# Shaping a minibinder against a clostridial nucleotidyltransferase domain

The target is a nucleotidyltransferase domain-containing protein from Clostridia, possibly one domain of it. The site spans strand edges, neighbouring helices and loops near its C-terminus.

Target: MLSYSAKEVAELKAYLKKKREKHEQELAKRKEAALAAAHRAAEVIHRYGLRQVWLFGSLAGEGTFSEHSDIDLAIDKLPPKIDFWRLYSDVLAAAQPFNVDSGNFGLCYA

Starting binder, 70 residues: SRKEHVLRQLRKLRRARELSPEDRAIASRYIRILEENPVSAAQLRPIHEFAMQAAFEVKMSMGHREITLN

In silico complex, binder last:
């Protein structure tokens, strides 16, 4: 049967606290990078002549942005001349290394 | 594939609590059509436009936070 001294318990607690704080700092840095990626994606969308880009989800304050979270964007209705699939491919390339979730990539219209 | 992309969108849309009963019925019909039939790009386009518009309306109706990116 293993038992731990008060010193060993204190050392474990300190280690776990430091590990948790480091993880939280890493998530905060990822969120900042993801916001920068969202702006790069918006620049691509703007180059297609689309002005309105909305950010939703955890980057917009809806909960925690985790290491597996996607960027949630919505854009205006595409004019007929703009191919959605080309735009989406360009958006994904600009947002690297983050994914833009296709299930939440909505449009509005005129 | 593009068809699979639109199917995933429609299935997610169908589960949204904020979706109107009318749009839910339309989404269910489109899911059935895509599951059971090959479709051309021309046939897929209006289905995809419906899915995107309805998803956007759901997002806006939920009152969730959004940030405009300029």
């Amino acid at each position: 049967m293993l038992s731990y001294s008060a010193k060993e318990v204190a050392e474990l607690k300190a280690y776990l606290k430091k590990k948790r704080e480091k993880h939280e700092q890493e998530l905060a840095k990822r969120k900042e990078a993801a916001l920068a990626a969202a702006h790069r994606a918006a620049e691509v969308i703007h180059r297609y002549g689309l002005r309105q880009v909305w950010l939703f989800g955890s980057l917009a304050g809806e909960g925690t942005f985790s290491e597996h979270s996607d960027i949630d964007l919505a854009i205006d209705k595409l004019p007929p001349k703009i191919d959605f699939w080309r735009l989406y491919s360009d958006v994904l390339a600009a947002a690297q290394p983050f994914n833009v979730d296709s299930g939440n990539f909505g449009l509005c219209y005129a | 594939s593009r068809k699979e992309h639109v199917l995933r969108q429609l299935r997610k849309l169908r589960r949204a609590r904020e979706l109107s009963p009318e749009d839910r019925a339309i989404a269910s019909r489109y899911i059935r059509i895509l599951e059971e039939n090959p479709v051309s790009a021309a046939q897929l386009r209006p289905i995809h436009e419906f899915a995107m518009q309805a998803a956007f309306e759901v997002k806006m109706s939920m009152g969730h936070r959004e940030i405009t990116l300029n």

All structures and outcomes here are computed, not measured, and real binding may differ.

At the start, binder helix 1 lies against target Trp85, helix 3 runs from target Phe84 toward Trp54 and Phe56, and the binder's C-terminal tail pairs with the strand holding target Val53 and Leu55. Each round mutates the running best.

## Around target Phe84 and Trp85

Round 1 makes H48S and M52Q in helix 3, where His48 rests on target Phe84 and Trp85, and Met52 on Phe84 and Gly106. The pair is a large predicted loss for binding. The binder can no longer be placed reliably, perhaps because a small serine and a polar glutamine cover these aromatic rings poorly.

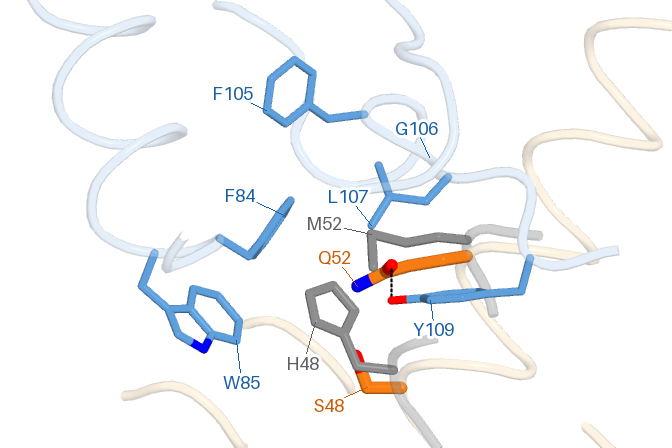
H48S and M52Q near target Phe84, Trp85 and Gly106, with old side chains gray, new ones orange and target residues blue. Throughout, dashed lines are the polar contacts of just the one model drawn; the text goes by what most predictions agree on, which may be fewer bonds.

Round 2 tries H48N with R2S in helix 1; both old residues touch target Trp85. The variant is predicted to engage the target less strongly than the running best. Its placement is uncertain, and shortening both side chains may leave the tryptophan too exposed.

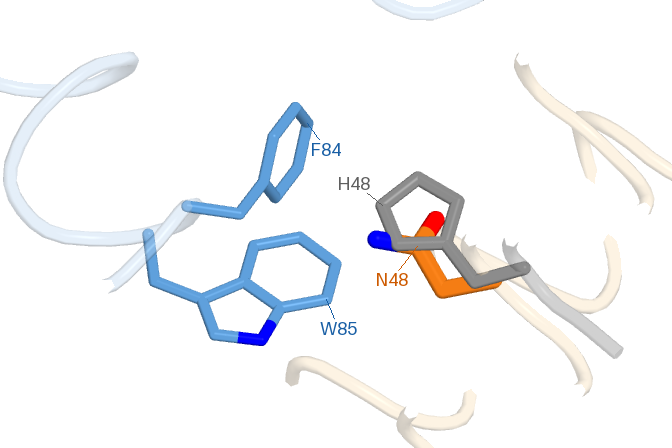
H48N beside target Phe84 and Trp85.

## Helix 3 and the tail

Round 3 makes M62K and G63P in the loop after helix 3, where neither residue has a lasting target contact. Against the running best, they are predicted to make a far better binder, and both are carried forward. Pro63 lies against target Glu62, while Lys62 only grazes target Phe56. Helix 3 gains contacts too, including a backbone hydrogen bond from Gln53 to target Leu107. Proline may stiffen the loop in a useful shape, though neither mutation is tested alone.

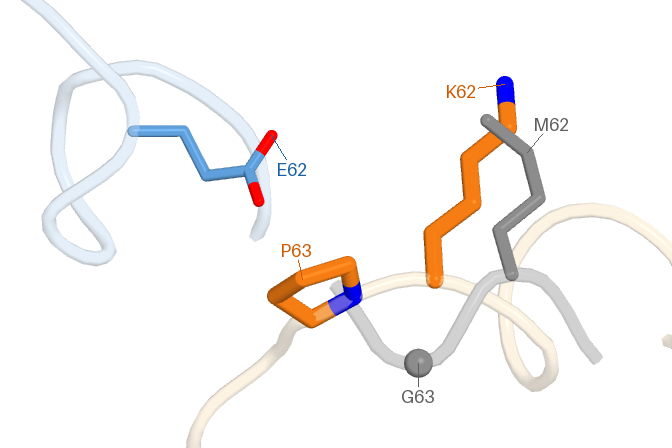
M62K and G63P near target Glu62, with the old binder laid onto the new pose.

Round 4 combines A16Q, in a loop clear of the target, with A55M in helix 3, where alanine just brushes target Gly106. Predicted binding is essentially preserved, and the running best stays. Gln16 remains out of contact; Met55 reaches target Asn104 and Gly106 without evident benefit.

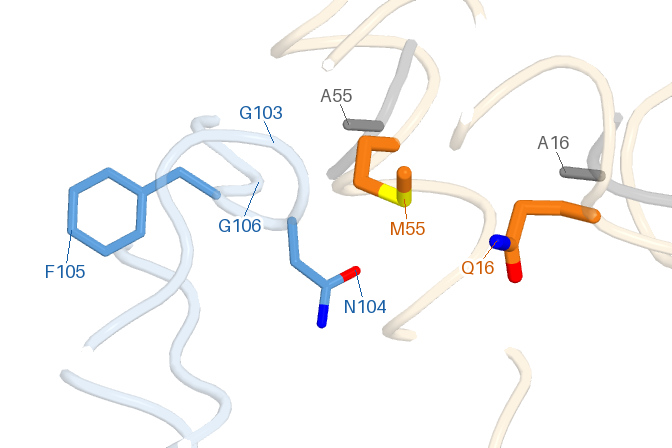
A16Q and A55M, with target Asn104 and Gly106.

Round 5 makes K59R and I67L. Lys59 forms a salt bridge with target Asp72, hydrogen-bonds to the Asn104 backbone and touches Phe56 and Ala74. Ile67 sits among target Ala38, His39, Ala42 and Leu55. The pair is a loss for computed binding. Arg59 keeps only target Phe56, so retaining the charge does not retain the salt bridge. Leu67 keeps its backbone bond to target Val53 but leaves Ala42, and binder Leu69 slips off target Glu43. Either change of shape could be responsible.

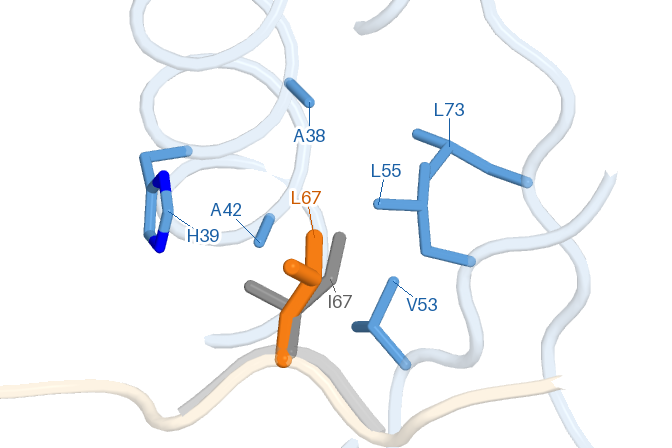
I67L among target Ala38, His39, Ala42, Val53 and Leu55.

Round 6 tries P63A and L69R. Pro63 touches target Glu62, and Leu69 lies along the target helix at Ala42, Glu43 and His46. The variant is expected to engage the target far less strongly. Ala63 still reaches Glu62, adding a hydrogen bond, but Arg69 keeps only His46, and helix 3 loses contacts with target Leu107 and Tyr109. A looser loop and a charge replacing a nonpolar anchor are both plausible causes.

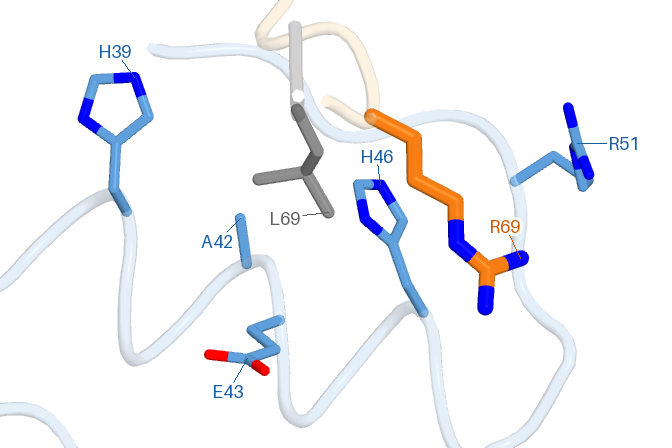
L69R beside target Ala42, Glu43 and His46.

Round 7 makes A55F and M60D. Ala55 skims target Gly106, and Met60 rests on target Trp54 and Phe56. These mutations are predicted to leave a far poorer binder. No dependable pose emerges: a rigid ring may crowd the target loop, or a carboxylate may suit the aromatic surface badly.

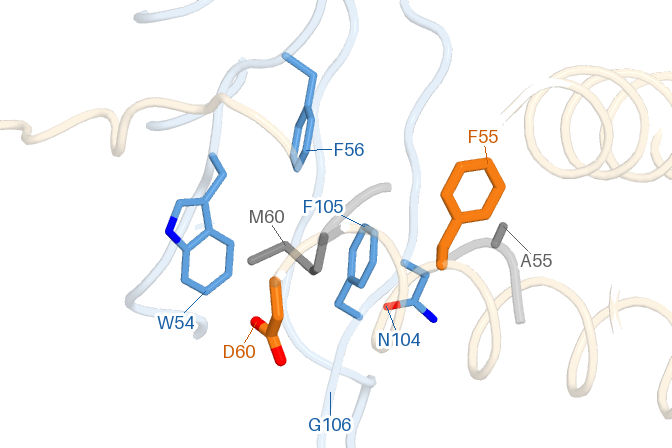
A55F and M60D near target Trp54, Phe56 and Gly106.

## The target's C-terminal loop and central strands

Round 8 tests Q53M alone. Gln53 pairs its backbone with target Leu107, touches Cys108 and hydrogen-bonds to the Tyr109 backbone. Predicted binding is greatly diminished. Met53 keeps only the Leu107 backbone bond, and binder Phe56 loses touch with Leu107. In this setting, glutamine's amide may help hold the target loop against the helix.

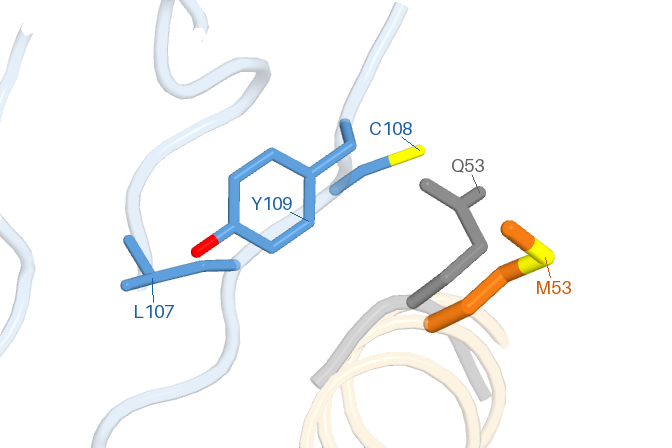
Q53M beside target Leu107, Cys108 and Tyr109.

Round 9 makes Q9M and F56H. Gln9 touches target Gly103 and hydrogen-bonds to the Phe105 backbone. Binder Phe56 nestles between target Ala74, Ile75 and Asp76 and the Gly106 to Cys108 stretch. The pair is a large loss for modelled binding. Met9 lacks the hydrogen bond, and His56 retains only Leu107 and Cys108. A smaller, polar ring probably fills the pocket poorly, although Q9M may share the cost.

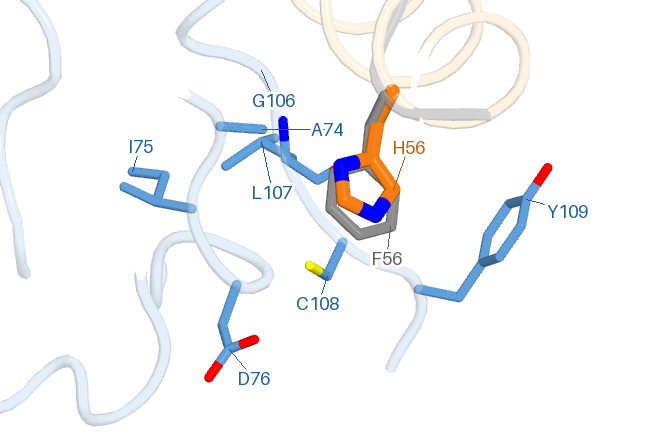
F56H among target Ala74, Ile75, Asp76, Leu107 and Cys108.

Round 10 tests H64L in the tail, where histidine lies against target Trp54 and Phe56. The variant is predicted to engage the target far less strongly than the running best. Its position is too uncertain for contacts to explain why.

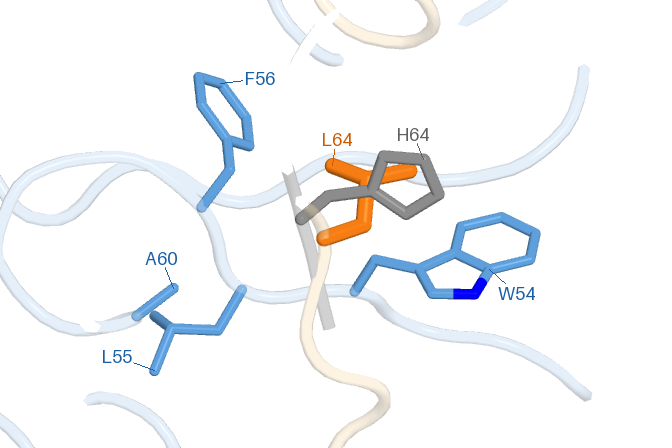
H64L near target Trp54 and Phe56.

Round 11 tests F56I, changing only the ring between target Ala74 and Leu107. It is predicted to leave a poorer binder. Ile56 meets target Gly103, Asn104 and Phe105 instead, and binder Met52 loses its backbone bond to Leu107. Hydrophobicity alone seems insufficient without phenylalanine's shape.

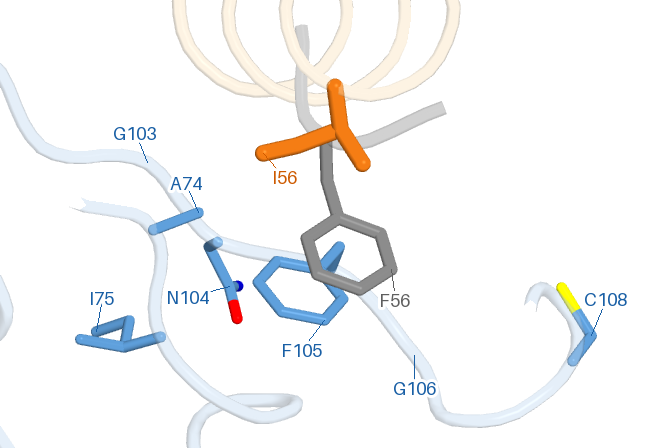
F56I with target Ala74, Ile75, Gly103, Asn104 and Phe105.

## Helix 1 and the flanks of the site

Round 12 combines H5K with A55M. His5 touches target Trp85 and Tyr88 and hydrogen-bonds to Ser102, while Ala55 grazes target Gly106. Predicted binding is enhanced, and both mutations join the running best. Lys5 keeps only Trp85, and Met55 covers Phe105 and Gly106. Since A55M made little difference alongside A16Q, the gain may come from H5K or the combination; the contacts do not settle it.

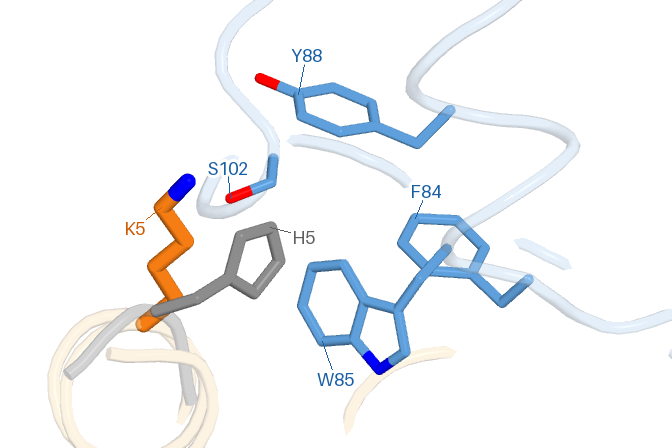
H5K near target Trp85, Tyr88 and Ser102.

Round 13 tests R2Y, where arginine leans on target Trp85. R2Y is a large predicted loss for binding. Tyr2 finds no lasting contact, binder Arg8 loses its salt bridge to target Asp101, and Gln9 leaves target Gly103 and Phe105. The mutation appears to unsettle helix 1 well beyond its own position.

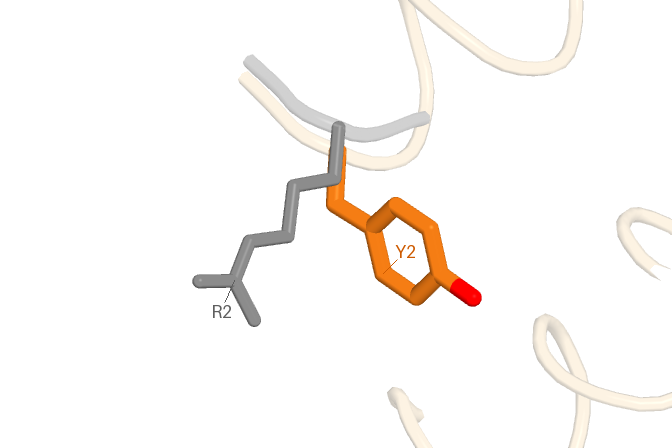
R2Y, with the old binder laid onto the new pose and no target residue near enough to draw.

Round 14 makes H48L and R65T. His48 touches target Phe84 and Trp85; Arg65 pairs its backbone with target Leu55 and touches Ala60. The variant is expected to engage the target about as strongly as the running best, and is not kept. Leu48 covers both rings plus target Leu78, and Thr65 keeps the backbone pairing, although the pose shifts and helix 1 trades contacts. Nonpolar bulk may be enough at 48, and the backbone may matter most at 65.

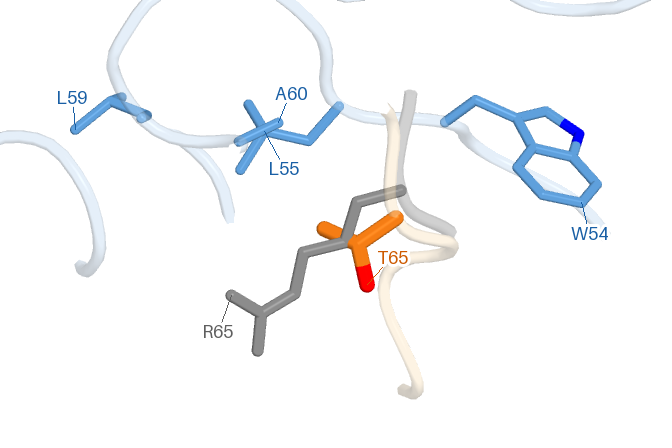
R65T beside target Leu55 and Ala60.

Round 15 repeats H64L with Lys5 and Met55 present; His64 still touches target Trp54 and Phe56. The mutation is predicted to leave binding about unchanged, and is not kept. Leu64 holds both contacts, with gains and losses elsewhere. The contrast with round 10 suggests dependence on the surrounding sequence, or variability in the predictions.

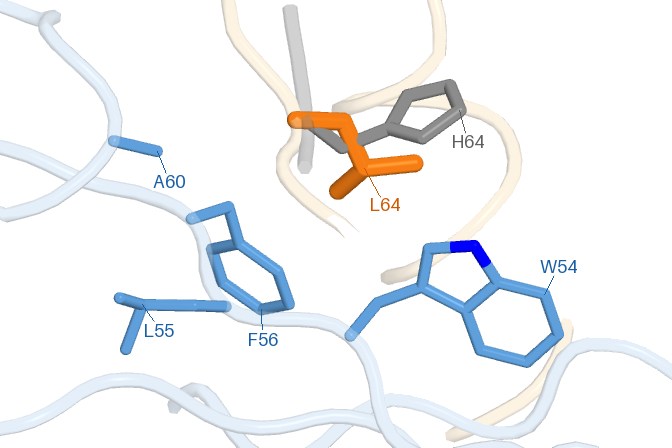
H64L against target Trp54 and Phe56.

## The core of the interface and its rim

Round 16 tests F56E, at the binder ring enclosed by target Ala74, Ile75, Leu107 and their neighbours. Computed binding is sharply diminished. The binder has no trustworthy placement, consistent with the cost of burying a negative charge in a largely nonpolar pocket near target Asp76.

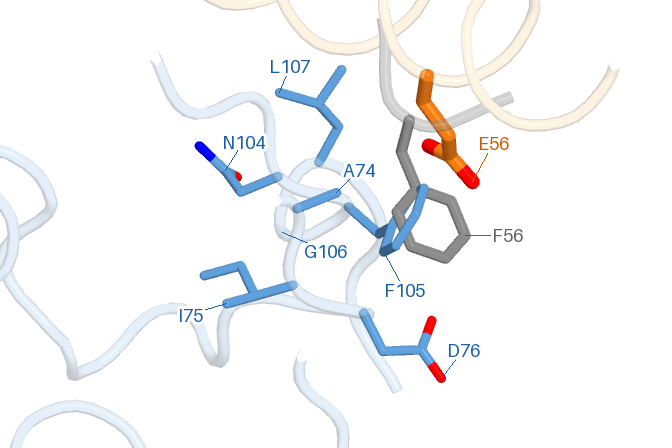
F56E among target Ala74, Ile75, Asp76 and Leu107.

Round 17 makes R2D and K62R. Arg2 touches target Trp85, and Lys62 brushes target Phe56. The pair is a predicted loss for binding. Asp2 stays on Trp85 and adds a hydrogen bond, while Arg62 has no persistent contact. These small contact changes do not explain the result.

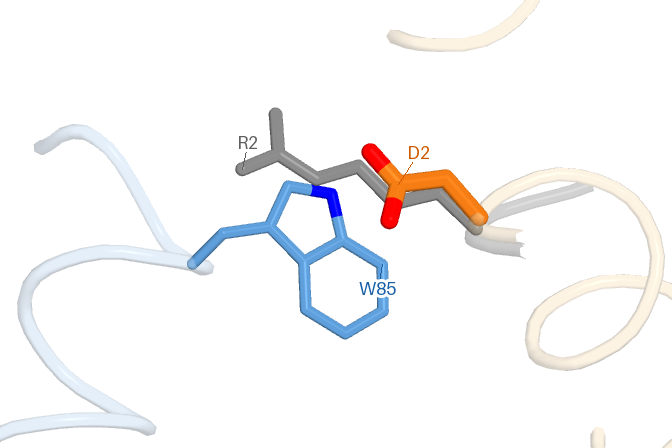
R2D beside target Trp85.

Round 18 repeats Q53M, with Gln53 now backbone-bonded to target Leu107 and touching Cys108. The variant is predicted to engage the target more strongly and becomes the running best. Met53 lies against Leu107 and Tyr109, and binder Arg45 gains a hydrogen bond to the target Leu78 backbone. Unlike in round 8, Lys5 and Met55 are present, and glutamine has no bond to Tyr109 to lose. That may let a nonpolar side chain pay off.

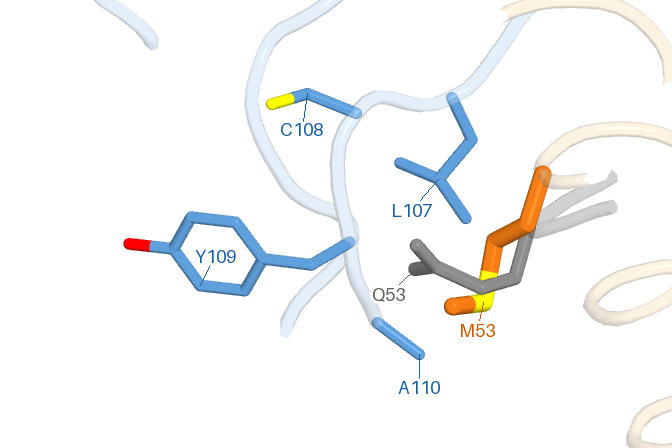
Q53M against target Leu107 and Tyr109.

Round 19 tests F56Y. The binder's ring now touches target Trp54, Phe56, Ala74 and Gly106 to Cys108. Against the running best, F56Y is predicted to leave a far poorer binder. Tyr56 loses both target aromatics, and binder Arg45 lets go of target Leu78. The pocket seems to accommodate even an added hydroxyl poorly.

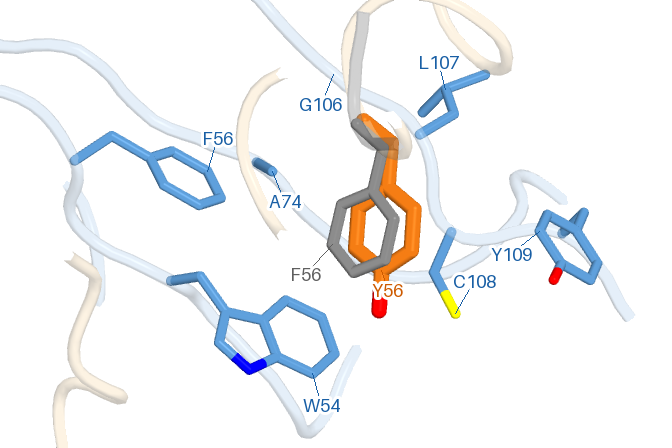
F56Y among target Trp54, Phe56, Ala74 and Leu107.

## What this target wants

The overall best is the round 18 design, carrying H5K, Q53M, A55M, M62K and G63P. It is predicted to bind far better than the start, with a confidently modelled interface.

Final binder: SRKEKVLRQLRKLRRARELSPEDRAIASRYIRILEENPVSAAQLRPIHEFAMMAMFEVKMSKPHREITLN

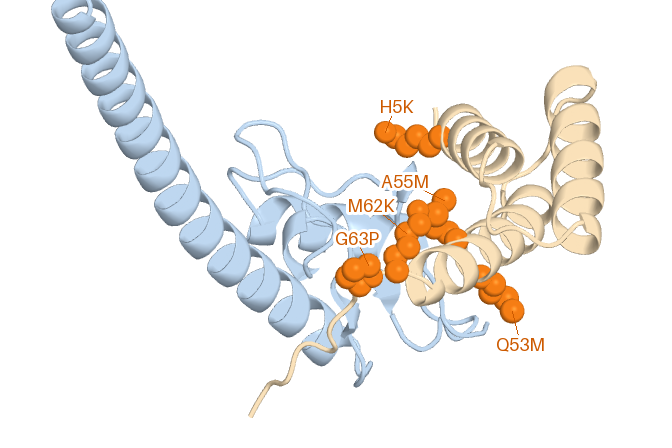
The final complex, target pale blue and binder pale orange, with side chains that differ from the start as orange spheres.

The predictions most clearly favor phenylalanine at binder position 56, between the target's strands and Leu107; designs with isoleucine, histidine, glutamate or tyrosine all fare worse. Around it, they favor substantial, uncharged side chains: histidine or leucine at 48 and Met52 over target Phe84, and Met60 on target Phe56. Methionines at 53 and 55 suit the target's C-terminal loop, but their benefit appears to depend on context.

In the tail, they favor Lys62 and Pro63 together at target Glu62, backbone pairing from positions 65 and 67 to target Leu55 and Val53, and nonpolar Ile67 and Leu69 against the target helix. At the rim, the favored design sets Arg2 and Lys5 on target Trp85, Arg8 and Lys12 at Asp101, Gln9 at the Gly103 and Phe105 backbone, Arg45 at the loop around Leu78, and Lys59 at Asp72.

The predictions disfavor replacing Arg2 and, on the weaker evidence of paired mutations, small polar residues at 48, arginine at 59, or charges at 60 and 69. Extra contacts alone do not ensure better predicted binding, so each mutation needs judging in the sequence that will carry it.